# Designing a minibinder for a C-type lysozyme inhibitor domain

The target is a C-type lysozyme inhibitor domain-containing protein from Paracoccus.

Target sequence: MEQRMETLAGDAQDLGPRIRKAGPANPAVPLMKGSVMIRATVALLALSTPLLAEDLTLPLDPGVKAETITARYSCNGGAPFEVRYINAGENSLALVPVAGASRIFVSTVSASGARYVSGALEWWSKGDDATLIDTMDEAATQQCVAAPA

Starting binder: DELDEFTEEELESFDNFELFQRFVSRLSPDVEVEVYDDPEGNPMLNVFFGVTERQRRMIRALQREFERRQ

This is the structural model for those sequences.
């Protein structure tokens, strides 16, 4: 799943002094005797953050034509994946696999093609082509083309 | 509260899907989405979230707004 691992490349930040918070570093745990803690073997397996499952049921207005369209893409010559578009009248979403998770992108204005945003990421589709743009790291931009089923 | 970022005029102007779109753009969550008709033929969108506790409160606020509009 998405790892919260920020690569700590920022350790050399020159932002002036700051108070290091006495953090939640397992202060009472490291020296427990007799393996009472089981050494957090479970914690080693918990690289994924525990998430709560929650669902939302949204009634659409009567007369809204809602449809799901699936398209396949290959980006930078990589393995194909599916993007699901959910269209409800003038509004649309794109579900795009990013880092092994189905991430929701929301339609926004575009002069050409269809543009969707999700945080710092943009999914831009036009014809059979698409681009996954990371606005915080444009070198990571992926060029995508339609892929056969 | 969690919907305080929208004015009353904005909430009145958004249909349910528009409100949903604007809400989820803040979460960038890992989701699955399903479109279906309920047994009475009404179109429905169901969204499954993997969320933190804070995000759960936000989703529940949105659910209450959808129920209010009914």

None of these binders has been made or assayed, and all structures and binding effects are computed predictions.

## Variant 1

Binder L45, in strand 2, pairs its backbone with target L58 and rests against it, while binder F66, in helix 3, touches target L56 and L58. What do L45D and F66W do together?

The pair is predicted to be deleterious, so the starting design remains the baseline. The variant cannot be placed reliably on the target. Burying a charged aspartate among leucines is a plausible cause, although the swaps are not separated.

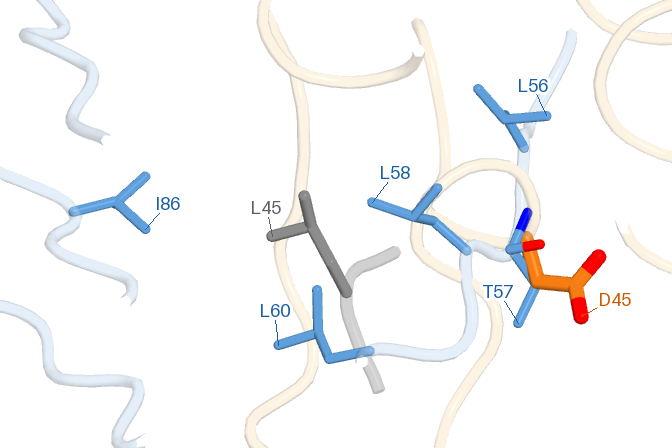
L45D, overlaid on the earlier pose, with the old side chain gray, the new one orange and target L56, T57, L58, L60 and I86 blue. These views use one predicted model apiece and draw its polar contacts as dashes; a bond that most other predictions lack is treated as absent in the text.

## Variant 2

Binder V24, in helix 2, touches target I104. Binder Q63, in helix 3, meets target L56 and hydrogen-bonds to the T57 backbone. How does the design fare with V24A and Q63S?

These swaps are predicted to be neutral and are not kept. The modelled placement is uncertain, so it is unclear whether the shorter side chains preserve those contacts.

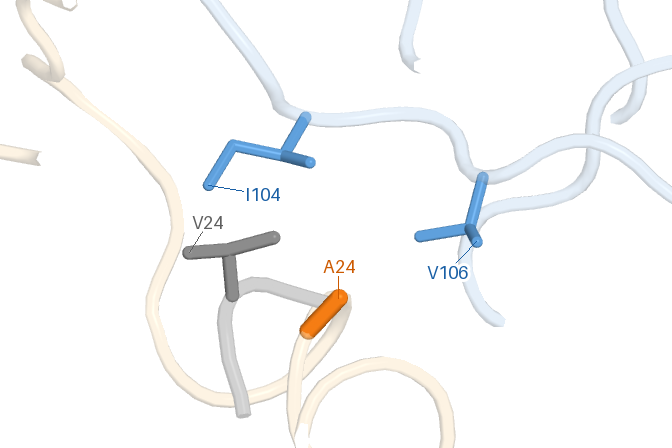
V24A beside target I104 and V106.

## Variant 3

In helix 2, binder F17 sits against target L60, A88, N91, S92 and L93. What follows from enlarging its ring with F17W?

Expected affinity is about the same, and the baseline stays. No dependable pose emerges to show how the tryptophan fits.

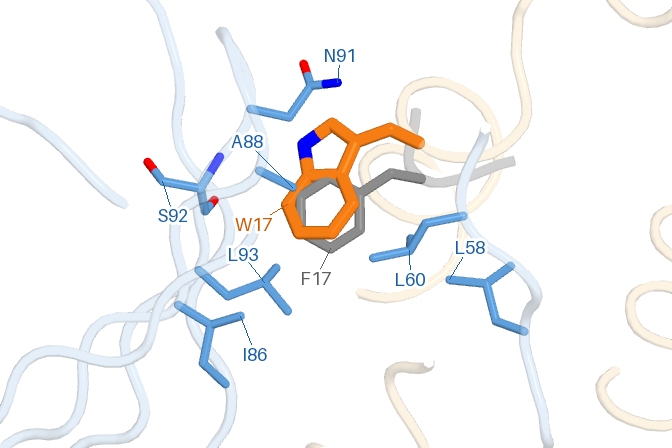
F17W, overlaid on the earlier pose, among target L58, L60, I86, A88, N91, S92 and L93.

## Variant 4

Binder F20, also in helix 2, contacts target L56, L58, L93 and I104. What is the effect of F20S?

This variant is expected to be a weaker binder and is dropped. Its pose is uncertain, but a small polar serine probably cannot cover the hydrophobic patch that the phenyl ring fills.

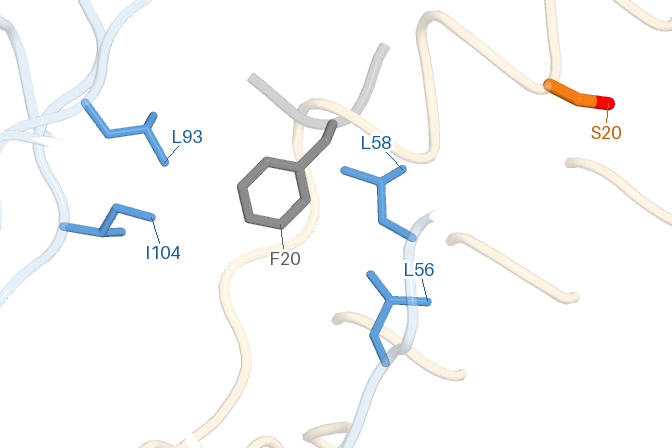
F20S, overlaid on the earlier pose, with target L56, L58, L93 and I104.

## Variant 5

The ring of binder F66 lies on target L56 and L58. Does adding a hydroxyl through F66Y matter?

The swap is predicted to be neutral, so F66 stays. Tyrosine touches the same leucines, which suggests that the shared ring makes the contact and the hydroxyl adds little.

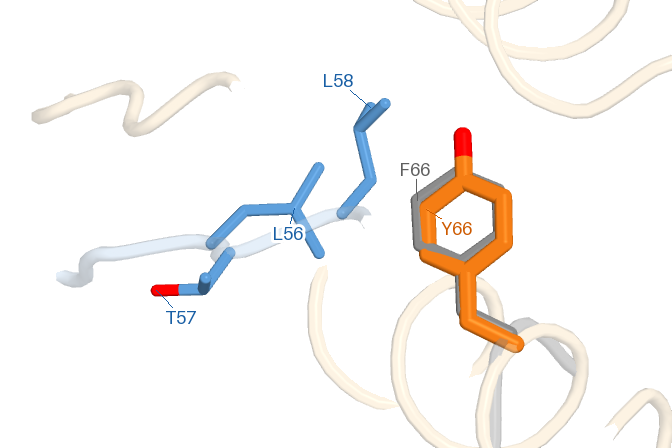
F66Y near target L56, T57 and L58, with the old binder overlaid on the new pose.

## Variant 6

Binder G50, at the end of strand 2, only grazes target L52. What happens with G50L?

G50L is expected to enhance affinity and enters the baseline. The new side chain lies against target L51, probably burying nonpolar surface that glycine, lacking a side chain, leaves exposed. Leucine also favors a strand conformation more than glycine does.

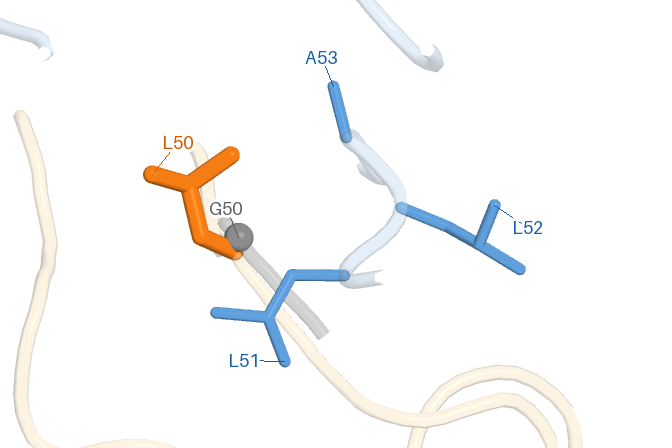
G50L by target L51, L52 and A53, with the old binder overlaid on the new pose.

## Variant 7

Next door, binder F49 pairs its backbone with target E54 and touches L56. How does F49W compare?

Predicted binding is essentially unchanged, and the swap is set aside. Tryptophan keeps both interactions, while binder D30 gains contact with target A101. Either aromatic ring appears adequate here.

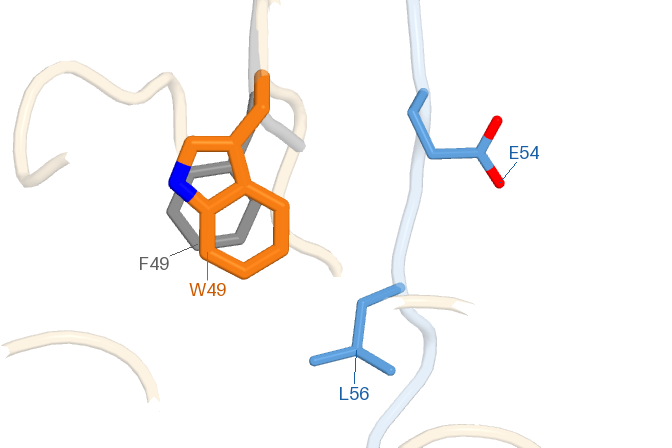
F49W with target E54 and L56.

## Variant 8

In the current baseline, binder F17 touches target N91, L93 and V106, and binder F48, in strand 2, lies against target D55. What comes of combining F17W with F48K?

The combination is predicted to be beneficial, and both swaps are carried forward. W17 keeps those contacts, reaches target L58 and hydrogen-bonds to N91. K48 touches target A53 and forms a salt bridge with D55. Elsewhere, binder D30 engages target A101 and the S102 backbone, and binder M44 meets target T57.

Lysine plausibly suits an acidic neighbor better than phenylalanine does. F17W alone is neutral in variant 3, but that baseline differs, so neither swap can claim the gain.

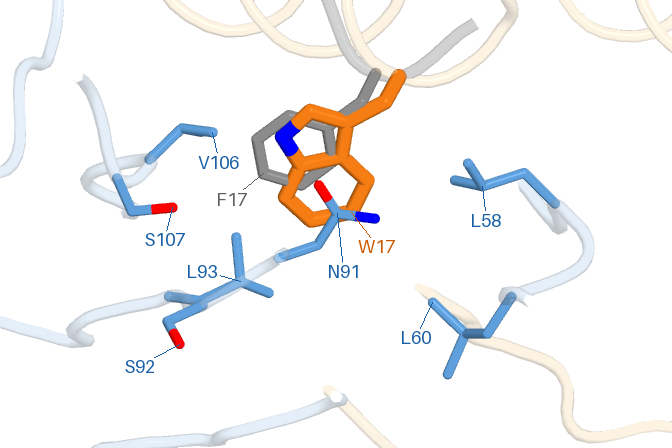
F17W among target L58, L60, N91, S92, L93, V106 and S107.

## Variant 9

Binder W17 now spans target L58, N91, L93 and V106, with a hydrogen bond to N91. What does W17I do?

The swap is expected to reduce affinity, so W17 stays. Isoleucine reaches only target L58 and N91, without the hydrogen bond. Binder V35 gains target I86, but binder M44 and V47 lose target T57 and I104, respectively. Since phenylalanine and tryptophan perform alike in variant 3, a broad aromatic face may matter more than the hydrogen bond.

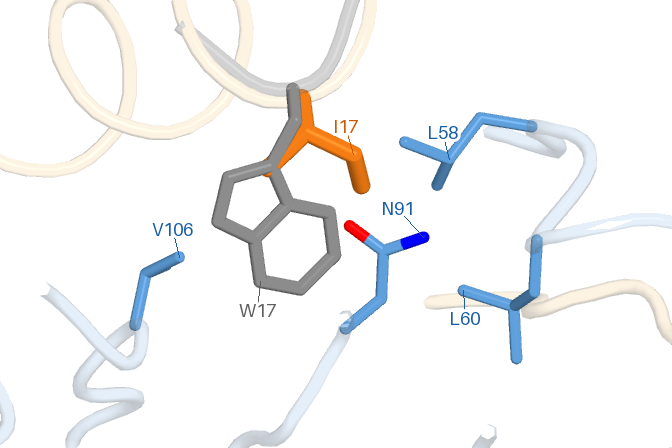
W17I near target L58, L60, N91 and V106, with the old binder overlaid on the new pose.

## Variant 10

Binder V31, in the loop before strand 1, shares a backbone hydrogen bond with target S102 and touches I104. What if V31A trims it?

The predicted effect is neutral, and the baseline holds. Alanine retains both interactions, though binder V47 loses target I104. The backbone bond, which needs no particular side chain, may be this position's main contribution.

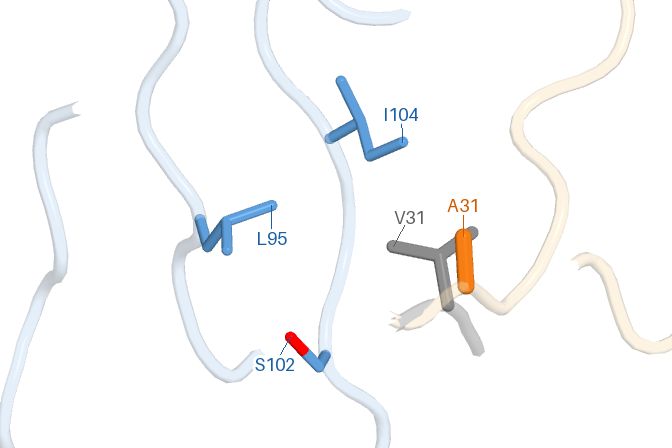
V31A beside target L95, S102 and I104.

## Variant 11

From helix 3, binder R56 leans on target L52 and E54. How does R56A affect the design?

It is expected to bind about as well, and R56 is retained. Alanine still touches target E54 but no longer L52, suggesting that the longer reach contributes little in this baseline.

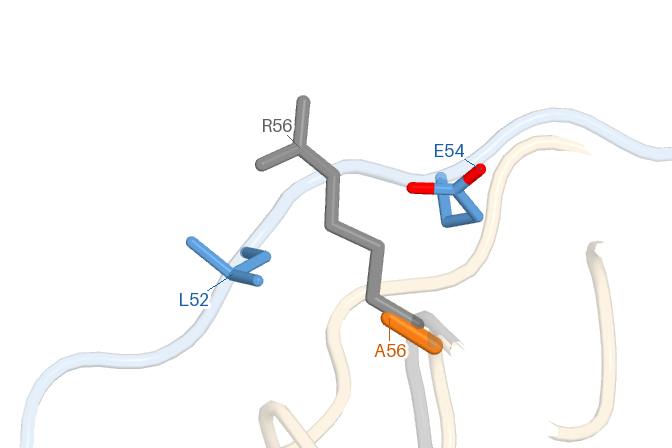
R56A with target L52 and E54.

## Variant 12

Binder S25, in helix 2, contacts target S118. What does the longer side chain of S25Q bring?

The swap is predicted to be neutral and is not adopted. Q25 hydrogen-bonds to the backbones of target V117 and G119, while binder W17 loses target V106 and binder L45 loses target L93. These gains and losses may cancel.

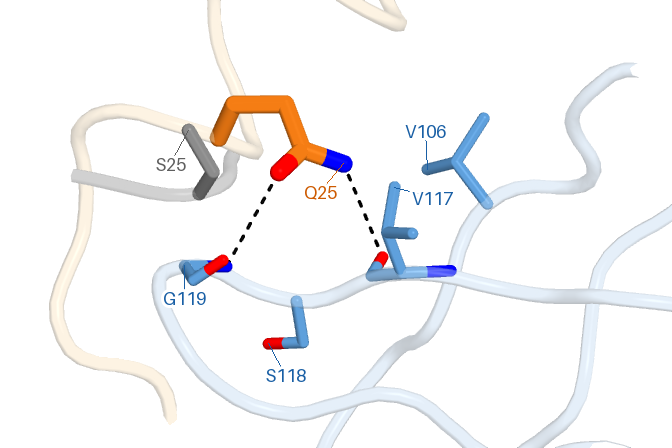
S25Q near target V106, V117, S118 and G119.

## Variant 13

Binder S28 sits in a loop with no lasting target contact. Does S28Q change the prediction?

Expected affinity stays about level, leaving the baseline as it is. Glutamine lies along target R103 and hydrogen-bonds to it, but such a bond may merely replace one with water.

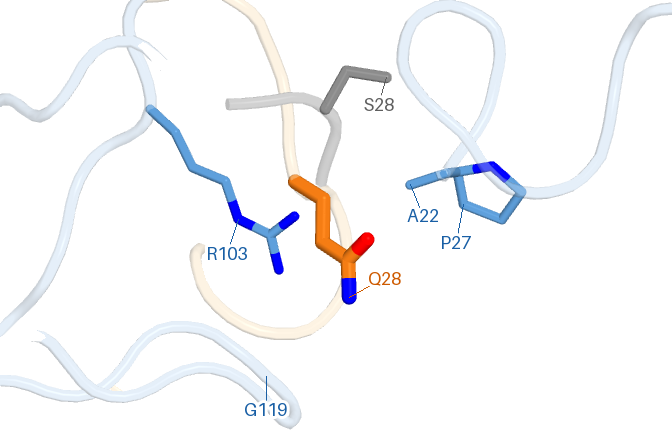
S28Q with target A22, P27, R103 and G119.

## Variant 14

Binder S25 touches target S118, and binder V51, in the loop after strand 2, pairs its backbone with target L52. What results from S25A with V51M?

The pair is predicted to be strongly deleterious and is discarded. No reliable pose is found. Replacing a β-branched valine with flexible methionine might loosen the end of the paired strand, but losing the serine hydroxyl could also contribute.

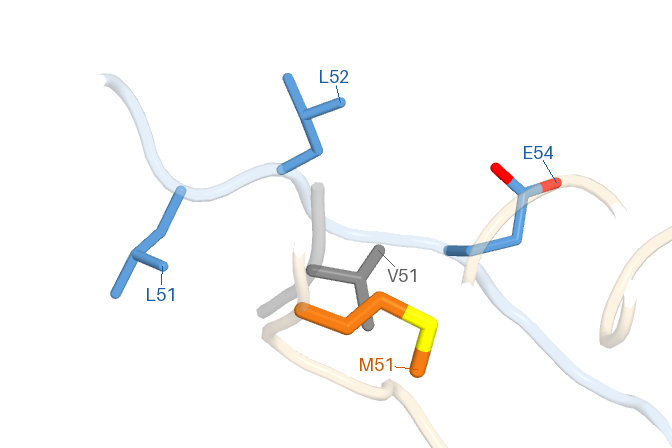
V51M beside target L51, L52 and E54.

## Variant 15

Binder P29, in a loop, brushes target S102 and R103. Binder Q63 touches target L56 and hydrogen-bonds to the T57 backbone. How do P29A and Q63N fare together?

This variant is expected to be a stronger binder and becomes the baseline. A29 remains marginal to the interface, whereas N63 keeps glutamine's interactions and adds a hydrogen bond to the target D55 backbone. Binder F66 gains target P59, while binder M44 and K48 lose target T57 and A53, respectively.

The shorter amide may fit the target backbone better, or removing proline may relax the loop. Neither swap is tried alone.

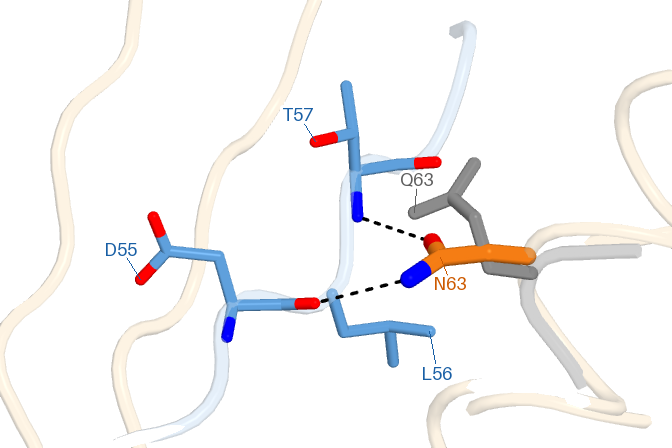
Q63N by target D55, L56 and T57, with the old binder overlaid on the new pose.

## Variant 16

Binder I59, in helix 3, contacts target E54 and L56. What does removing one carbon through I59V do?

I59V is predicted to be beneficial and is kept. Valine touches target L56 but leaves E54. Binder F23 now reaches target L56, binder L27 meets target I104, and binder N46 hydrogen-bonds to target D55. Meanwhile, binder L45, F49 and E53 lose packing against target L58, L56 and L52, respectively. The smaller side chain may let the helices settle differently, though these mixed changes give no single explanation.

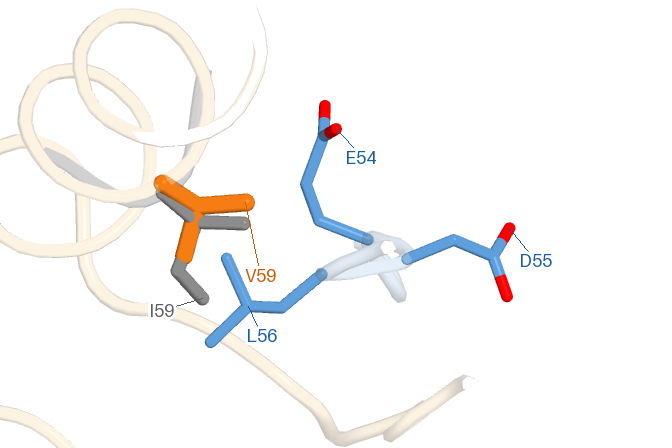
I59V with target E54, D55 and L56.

## Variant 17

Binder D30, in a loop, touches target A101 and hydrogen-bonds to the S102 backbone. Binder F49 pairs its backbone with target E54. What is the outcome of D30E plus F49Q?

Together they are expected to reduce affinity sharply, and neither is kept. E30 still touches target A101 but lacks the hydrogen bond, while Q49 preserves its backbone pairing. Binder L27 loses target I104 and S118, and binder S28 loses target R103, although binder V33 and V47 gain target I104.

The longer acid may displace the loop, or glutamine may deprive the binder of a supporting aromatic ring. Their shares cannot be separated.

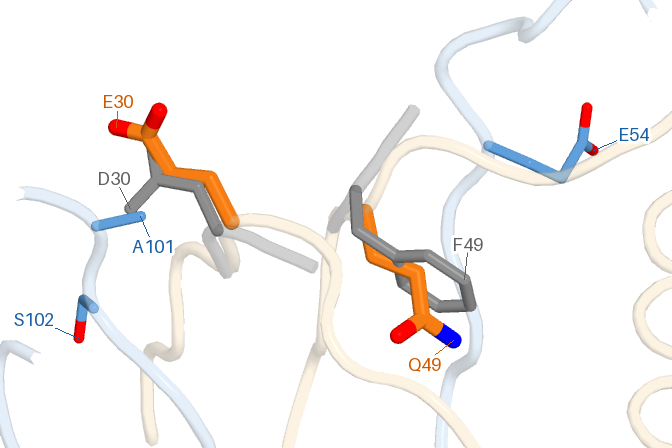
F49Q and D30E with target E54, A101 and S102.

## Variant 18

Binder L50 rests against target L51 and A53. What happens when L50R puts a charge there?

A much weaker binder is expected, so L50 stays. Arginine only skims target L51 and L52. Binder F23 loses target L56, and binder L27 loses target I104 and S118, while binder L45, F49 and T52 gain target L58, L56 and T49, respectively. With leucine outperforming both glycine and arginine, this site appears to reward nonpolar bulk.

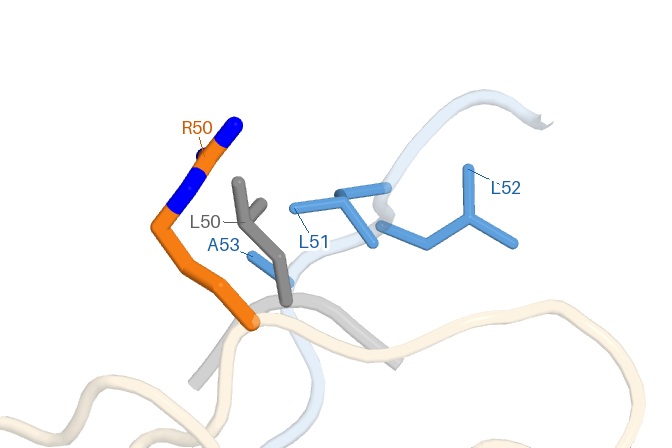
L50R beside target L51, L52 and A53.

## What the target wants from a binder

The best design is variant 16, which carries F17W, P29A, F48K, G50L, I59V and Q63N. It is expected to be a far stronger binder than the starting design, and its interface is modelled with confidence.

Final binder: DELDEFTEEELESFDNWELFQRFVSRLSADVEVEVYDDPEGNPMLNVKFLVTERQRRMVRALNREFERRQ

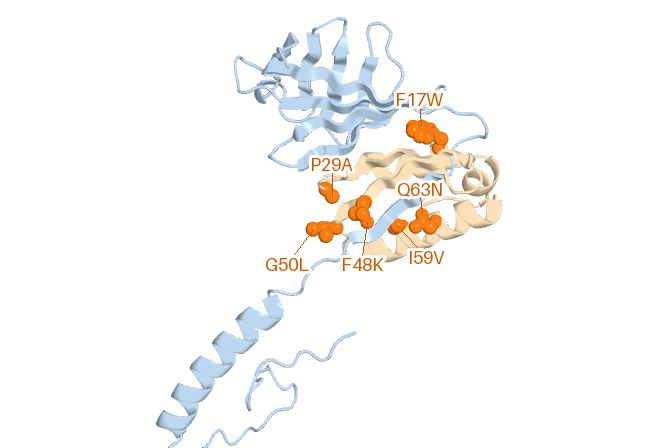
The final complex, with the target pale blue, the binder pale orange and side chains that differ from the start as orange spheres.

The predictions favor a binder whose strand 2 and adjoining loop pair with the target backbone from L52 to L60, through binder positions 43, 45, 47, 49 and 51. Along this stretch they favor leucine at 50, against target L51 and A53. Lysine at 48 complements target D55, though its gain comes only as part of a pair.

The binder's helices cover the target's hydrophobic patch around L56, L58 and L93. Here the predictions favor aromatic rings at binder positions 17 and 20 and a compact valine at 59, and they accept phenylalanine or tyrosine at 66. Asparagine at 63, favored together with alanine at 29, bonds to the target backbone, while binder D30 and V31 hold a loop against target S102.

The predictions argue against serine at binder position 20, isoleucine at 17 and arginine at 50. They also disfavor L45D with F66W, S25A with V51M, and D30E with F49Q. Extra hydrogen bonds from glutamine at 25 or 28 bring no predicted gain.